# Designing a minibinder against a MarR family regulator

The target is a MarR family transcription regulator from Lactobacillaceae.

Target sequence: MPDFSFRDRPDKQRVQLTLGKASSSADAEQVLAFLDFQWTFRTMQATYEQLLDQYQLSESKFIILMLLENETDHTLLPSELATKLGSARATVSKLLVGLQKRGWVEKQHPQDDKRTVAIHLTAAGSSVLTQFLPANFKAVTTIFASFTVQEQQQFKGLLDKIKQGTQQLKSEAINHE

Starting binder: MNFTEEELRLILEILQKLVDDGNLSDELAEAIMEVFSDVFEFFPYTGFDNEELFDSFSDLFDRFLEVSGLSDRYGNSR

This is the structural model for those sequences.
């Protein structure tokens, strides 16, 4: 599928013509809202990824470092990381090699089991989190700066509705095989 | 699992051919995923001098996920 861009955003009349050609009774305003949401999210995500990149992070690498930081001993097994990320073993292992190359994590063997490899957050890894987290939270605050508390609650509710509709789409149109 | 550098280069060549062929049954895709898992778990033991080889496996893995349609199922590998 080609990427949607803001330069290609149709007006309501163009959407209505397309709906007519498809013989669809769908709501043009709903179609426009879907497109606006997609564009807004893609732009926000691309900007957030640029911020992460300034610290030599990706979203997955950042999450791994945070998962380790949240443990009392800053240590998790690769299998535990895979479970918490919802990712395959291969994906986690590839990410860990990159983090280890930067010196942000290290492998440890528990005293009782030299065949088990645990992943430990190093002082350098904790330092990159300390440097990035203020920028991360400032980015969130900036993006949502104009929201009232009520609008934040309404936004959460609307996102939940989108999640439900997406799950219904997956069930009815994609996962039927 | 222990590998020599020569074994890793052979594995890379074989995986490259399988991914390039593009006719991956679910069973074959699962087997390929297990091989990538074993290789990526081994890489710290091959040392720093194998950065080119790691990059080759990493790039191939990303392409494998795209070709097989497994990117959403197995998470973001970047």
């Amino acid at each position: 599928m080609p990427d949607f861009s803001f330069r290609d955003r149709p007006d309501k009349q163009r959407v209505q013509l397309t709906l007519g050609k498809a013989s669809s009774s769908a709501d043009a305003e709903q179609v426009l809202a879907f497109l606006d949401f997609q564009w807004t999210f893609r732009t926000m995500q691309a900007t957030y990824e640029q911020l992460l990149d300034q610290y030599q992070l990706s979203e997955s690498k950042f999450i791994i470092l945070m998962l380790l930081e949240n443990e009392t001993d800053h240590t998790l097994l690769p299998s535990e990381l895979a479970t918490k990320l919802g990712s395959a073993r291969a994906t986690v292992s590839k990410l860990l090699v990159g983090l280890q190359k930067r010196g942000w994590v290290e492998k440890q063997h528990p005293q009782d089991d030299k065949r088990t490899v645990a992943i430990h957050l190093t002082a350098a890894g904790s330092s990159v989190l300390t440097q990035f987290l203020p920028a991360n939270f400032k980015a969130v605050t900036t993006i949502f700066a104009s929201f009232t508390v009520q609008e934040q609650q309404q936004f959460k509710g609307l996102l939940d509705k989108i999640k439900q509709g997406t799950q219904q789409l997956k069930s009815e149109a994609i996962n039927h095989e | 699992m222990n590998f020599t550098e020569e074994e890793l280069r052979l594995i890379l060549e074989i995986l490259q051919k399988l991914v390039d062929d593009g006719n991956l049954s679910d069973e074959l895709a699962e087997a390929i995923m297990e091989v990538f898992s074993d290789v990526f778990e081994f890489f710290p033991y091959t040392g720093f001098d194998n950065e080119e080889l790691f990059d080759s496996f990493s790039d191939l893995f990303d392409r494998f996920l795209e070709v097989s349609g497994l990117s959403d199922r197995y998470g973001n590998s970047r």

All structures and outcomes here are computed predictions, not experimental measurements.

## Step 1: E41D + D62F + N76H + R78A

Binder Glu41 (helix 2) and Asp62 (helix 3) form salt bridges with target Arg89 and Lys94, respectively. In the binder's tail, the backbones of Asn76 and Arg78 hydrogen-bond to target Ser60 and Ser58.

The variant ranks worse than the starting design, our first baseline, and cannot be placed reliably on the target. Shortening one acid and removing another may weaken the charge pairing, but no single mutation can be blamed.

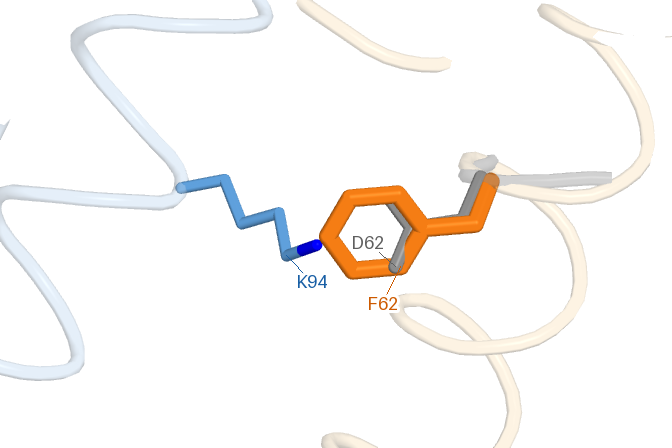
D62F overlaid on the earlier pose near target Lys94, with the old side chain gray, the new one orange and target residues blue. Here and below, any dashes link polar atoms that lie close in one sampled model; the text counts only contacts that most of the models share.

## Step 2: M33Q + F36L + D38L + F40I

All four sit in binder helix 2. Met33 and Phe36 graze target Ala90, Asp38 pairs with target Arg89, and Phe40 rests against target Ala90, Ser93 and Lys94.

Predicted binding is reduced, and the pose becomes uncertain. Losing either the acid or the ring at position 40 could be responsible.

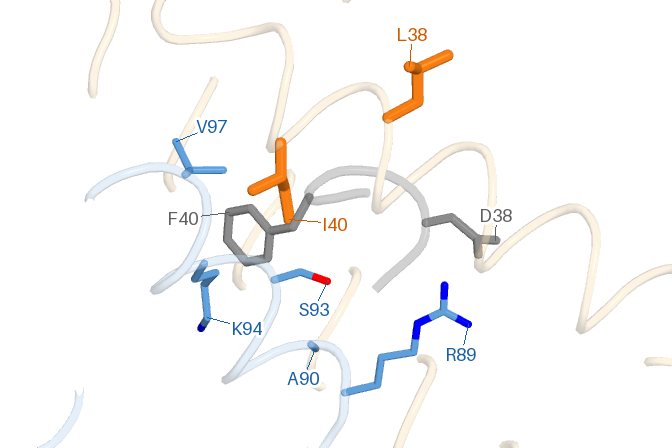
F40I and D38L with target Arg89, Ala90, Ser93, Lys94 and Val97.

## Step 3: F40H

Here binder Phe40 changes alone, in its place against target Ala90, Ser93 and Lys94.

The calculation disfavors histidine and finds no dependable binding mode. A smaller, more polar ring probably covers this patch less well.

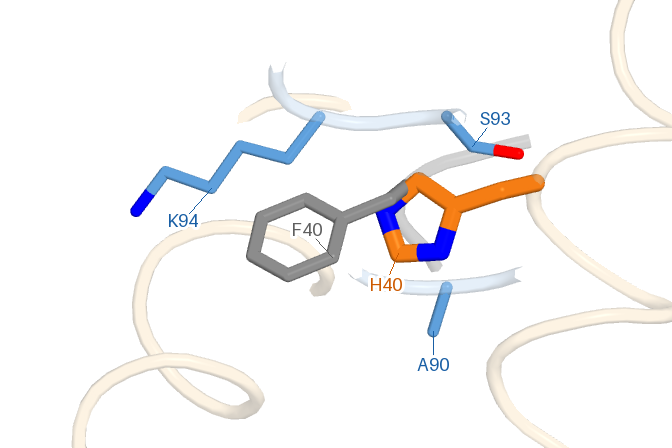
F40H beside target Ala90, Ser93 and Lys94.

## Step 4: P44S

Binder Pro44, in helix 2, only brushes target Gln100 and Lys107.

The serine variant ranks far better and becomes the baseline. Its backbone hydrogen-bonds to both residues, its hydroxyl also bonds to Gln100, and binder Phe54 gains contact with target Lys94. Removing the rigid proline ring plausibly lets the backbone settle against the target.

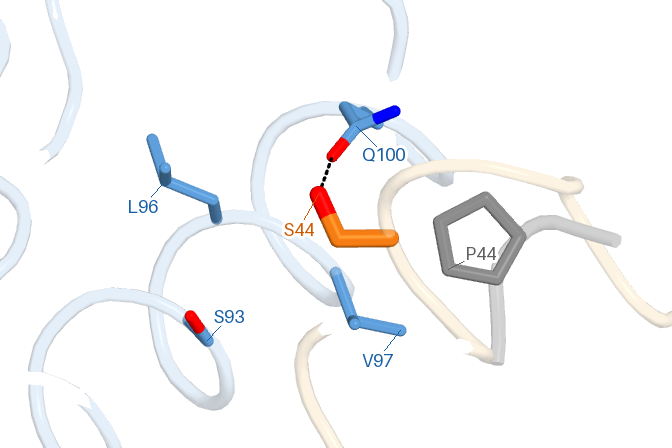
P44S, with the old binder overlaid on the new pose, near target Leu96, Val97 and Gln100.

## Step 5: F36K

Binder Phe36 has only marginal contact with target Ala90.

With lysine, the design is a much poorer predicted binder and has no trustworthy pose. So light a contact does not explain this. The ring may support the binder's own fold, or the new charge may be unwelcome near a basic target surface.

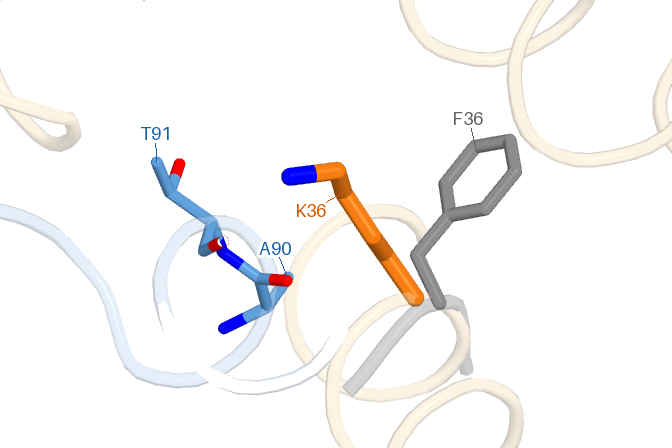
F36K overlaid on the earlier pose near target Ala90 and Thr91.

## Step 6: S77A

In the baseline, binder tail residue Ser77 touches target Thr91 and hydrogen-bonds to target Lys94 through both backbone and side chain.

Predicted binding is essentially unchanged, so serine stays. The Ala77 backbone bonds instead to target Ala88 and Thr91, and binder Tyr74 reaches target Glu59, while binder Ser58 and Asn76 lose hydrogen bonds. The tail seems able to trade one arrangement for another.

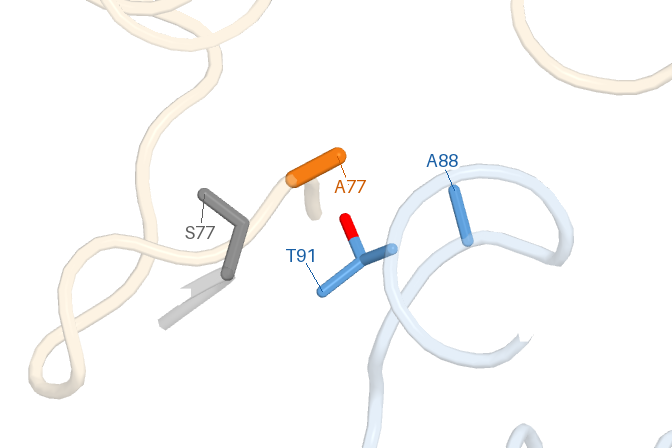
S77A, with the old binder overlaid on the new pose, beside target Ala88 and Thr91.

## Step 7: F54E

Binder Phe54, in helix 3, lies against target Lys94 and Val97.

Predicted binding falls sharply. Glu54 forms a salt bridge with target Lys101 but leaves Val97, and binder Ser58 and Ser77 lose contacts with Lys94. An exposed charge pair apparently cannot repay the lost nonpolar cover.

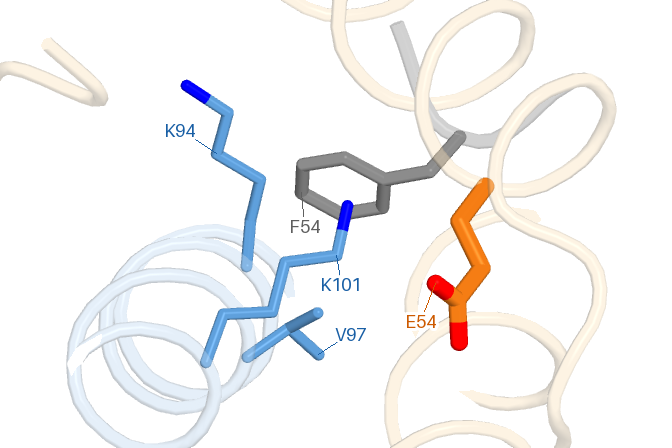
F54E with target Lys94, Val97 and Lys101.

## Step 8: M33L + E51W + F61I + Y74E

Binder Met33 skims target Ala88 and Ala90, and binder Glu51 skims target Lys101. Binder Phe61 (helix 3) covers target Ala90, Thr91 and Lys94, while binder Tyr74 (helix 4) leans on target Ala88 and bonds to Thr91 through its backbone.

The combination is strongly disfavored by the calculation, and its placement is unreliable. Removing two interface rings is a likely cause, though neither is tested alone.

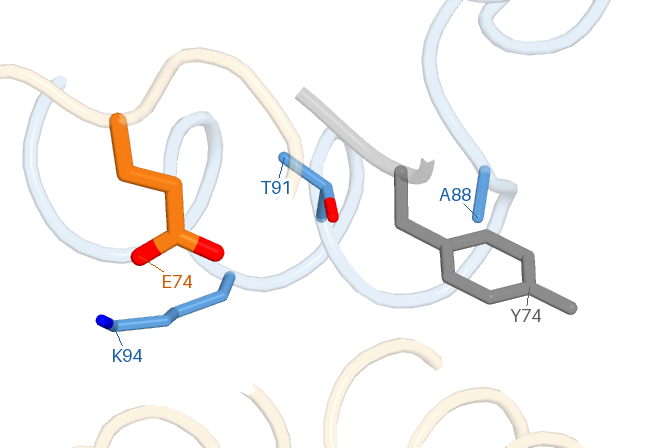
Y74E overlaid on the earlier pose near target Ala88, Thr91 and Lys94.

## Step 9: F54L

Binder Phe54, which spans target Lys94 and Val97, now becomes a smaller hydrophobic residue.

This variant is expected to be a weaker binder. Leucine keeps Val97 but misses Lys94; binder Phe40 also loses target Ala90, and binder Ser58 its hydrogen bond to Lys94. Retaining some nonpolar cover may explain why leucine costs less than glutamate.

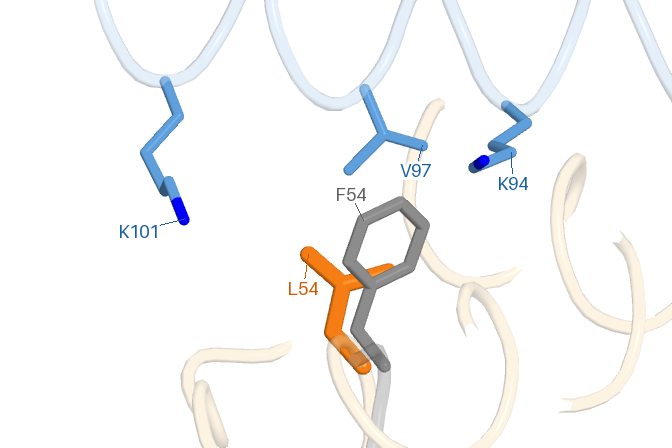
F54L with target Lys94, Val97 and Lys101.

## Step 10: F40Y

This mutation adds a hydroxyl to the binder ring facing target Ala90, Ser93 and Lys94.

The design ranks worse. Tyrosine touches the same residues, but binder Phe54 and Ser58 no longer rest against Lys94. Accommodating the hydroxyl may nudge helix 3 away.

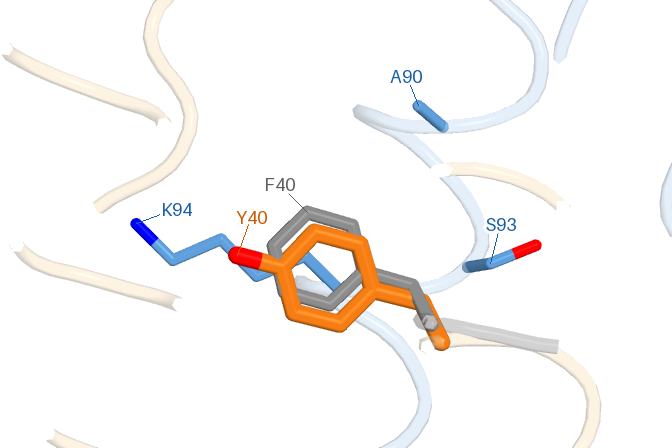
F40Y against target Ala90, Ser93 and Lys94.

## Step 11: S37G

Binder Ser37, in helix 2, contacts target Arg89 and Ala90 and hydrogen-bonds to the Ala90 backbone.

Predicted binding improves, and glycine joins the baseline. The backbones of binder Gly37 and Glu34 now both hydrogen-bond to Arg89. Although glycine usually destabilizes helices, here it probably gives the arginine room to reach the main chain.

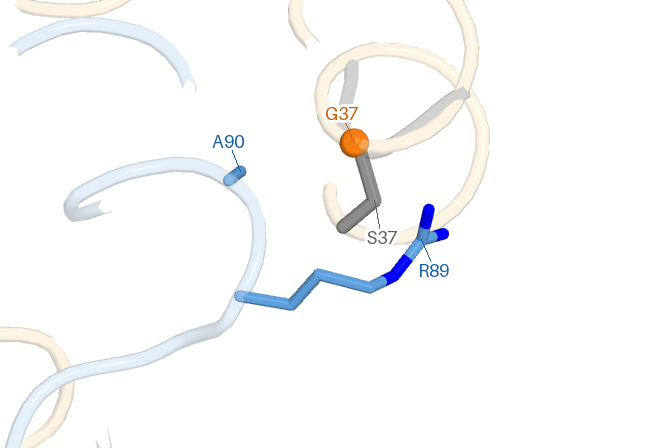
S37G beside target Arg89 and Ala90.

## Step 12: S44L + F54R + D55E + R63E

Binder Ser44 hydrogen-bonds to target Gln100 and Lys107, and binder Phe54 now touches only target Val97. Asp55 and Arg63, in binder helix 3, have no lasting target contact.

The calculation favors this set, and all four mutations enter the baseline. Leu44 nestles among target Leu96, Val97, Gln100 and Ile119, keeping the backbone bond to Gln100. Glu55 pairs with target Lys101, Arg54 sits near that same positive charge, and Glu63 stays off the interface. Binder Phe40 loses target Ala90, and binder Ser58 and Ser77 lose contacts with target Lys94.

Leu44 may take over covering Val97, making Phe54 dispensable, but the individual contributions remain unknown.

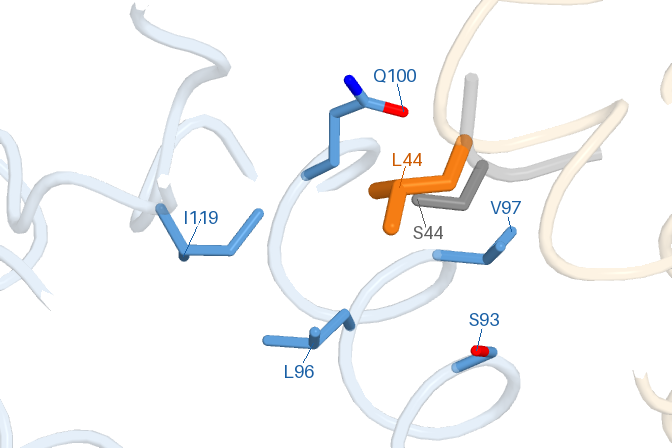
S44L among target Leu96, Val97, Gln100 and Ile119.

## Step 13: F40D

Binder Phe40 now rests on target Ser93 and Lys94.

The aspartate variant is expected to be a far weaker binder, and no convincing pose emerges. Despite the nearby lysine, the site seems to need a broad nonpolar surface more than an opposite charge.

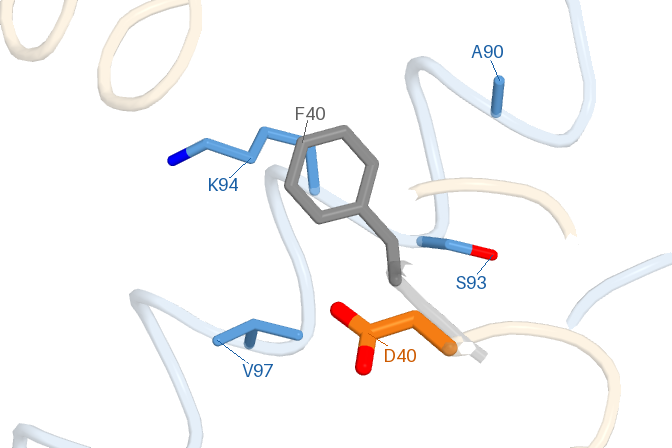
F40D near target Ala90, Ser93, Lys94 and Val97.

## Step 14: F40I

Isoleucine, earlier part of a group, now replaces binder Phe40 alone, opposite target Ser93 and Lys94.

The variant ranks far worse. Ile40 keeps both contacts, but binder Phe43 leaves target Val97, and binder Leu44 trades target Gln100 for a backbone bond to target Lys107. Binder Tyr74 gains target Ser60 and Ile63. A branched side chain may seat the helix differently from a flat ring.

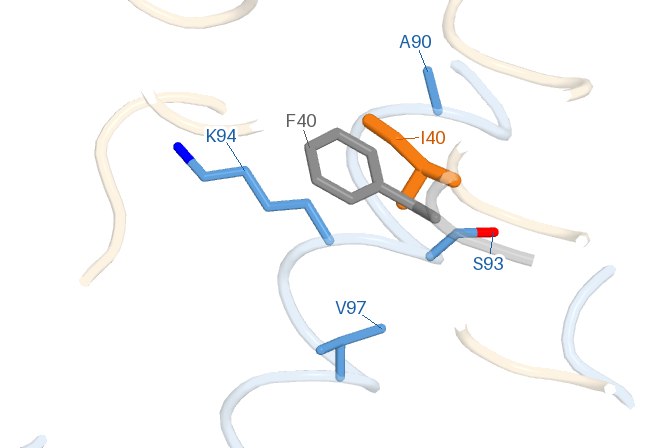
F40I near target Ala90, Ser93, Lys94 and Val97.

## Step 15: E55L + E66A + Y74F + R78Y

Binder Glu55 pairs with target Lys101, while binder Glu66 has no stable target partner. Binder Tyr74 lies on target Ala88, with backbone bonds to Ala88 and Thr91, and the binder's Arg78 backbone bonds to target Ser58.

The result is a poorer predicted binder. Phe74 shifts to target Ser60, Ile63 and Leu85, and the other new residues make no persistent contact. Binder Glu51 also loses its salt bridge to Lys101, and binder Asn76 and Ser77 lose their backbone bonds. New contacts from binder Met33 and Arg54 apparently cannot offset these polar losses.

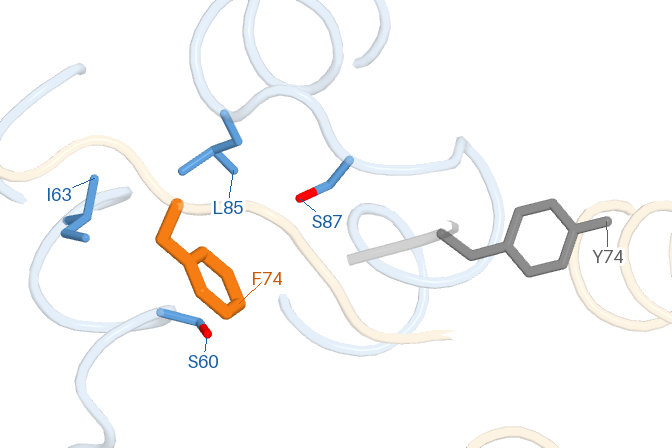
Y74F, with the old binder overlaid on the new pose, near target Ser60, Ile63 and Leu85.

## Step 16: L44R

Binder Leu44 fills the patch formed by target Leu96, Val97, Gln100 and Ile119.

Predicted binding is greatly reduced, leaving the pose in doubt. Arginine probably suits this largely nonpolar site poorly and may be repelled by target Lys107.

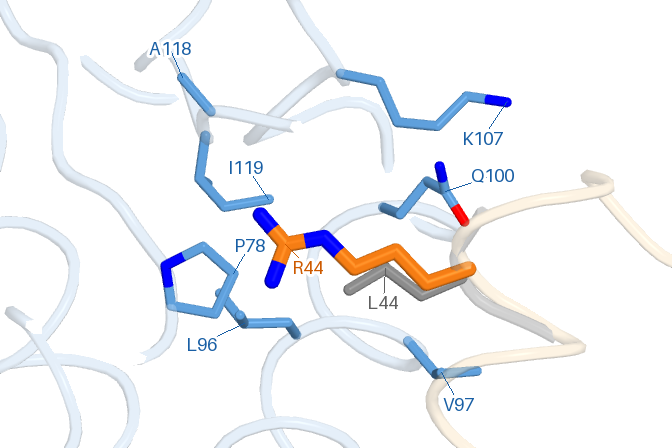
L44R overlaid on the earlier pose near target Leu96, Val97, Gln100, Lys107 and Ile119.

## Step 17: Y45R

Binder Tyr45, in helix 2, touches target Val117 and hydrogen-bonds to target Lys107 through its backbone.

The design ranks about the same, so tyrosine stays. Arginine preserves both contacts, suggesting that the ring is not essential.

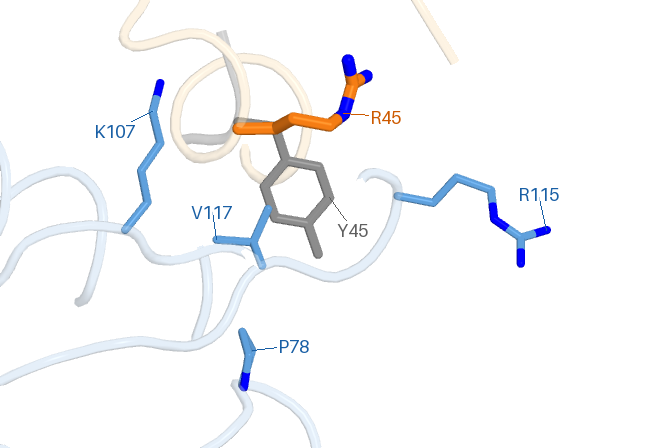
Y45R near target Pro78, Lys107, Arg115 and Val117.

## The final design

The best design is the baseline from step 12. It differs from the start by S37G + P44L + F54R + D55E + R63E, ranks far better, and has a confidently predicted interface.

Final binder: MNFTEEELRLILEILQKLVDDGNLSDELAEAIMEVFGDVFEFFLYTGFDNEELRESFSDLFDEFLEVSGLSDRYGNSR

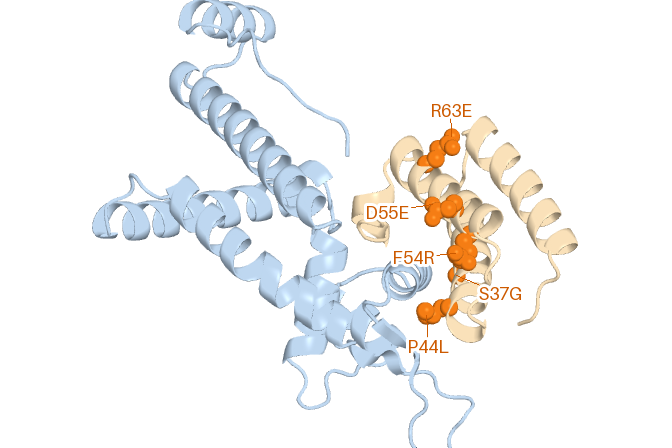
The final complex, with the target pale blue, the binder pale orange and the side chains that differ from the start as orange spheres.

## What this target wants

The predictions favor a nonpolar center flanked by acids. Binder position 40, against target Ser93 and Lys94, prefers phenylalanine to every alternative tried. At binder position 44, serine is much preferred to proline, and the best design places leucine against target Leu96, Val97 and Ile119. Binder Phe61 and Tyr74 cover the region around target Ala88 to Thr91, though neither is changed alone.

The favored design meets target Arg89 with Glu34, Asp38 and Glu41, target Lys94 with Asp62, and target Lys101 with Glu51 and Glu55. Glycine is favored at binder position 37, probably to open the backbone to Arg89. Binder positions 45 and 77 tolerate the substitutions tried.

The calculations argue against lysine at binder position 36, aspartate at 40 and arginine at 44, and against replacing Phe54 unless something else covers target Val97. Even on this basic surface, a new salt bridge is not predicted to make up for lost nonpolar contact.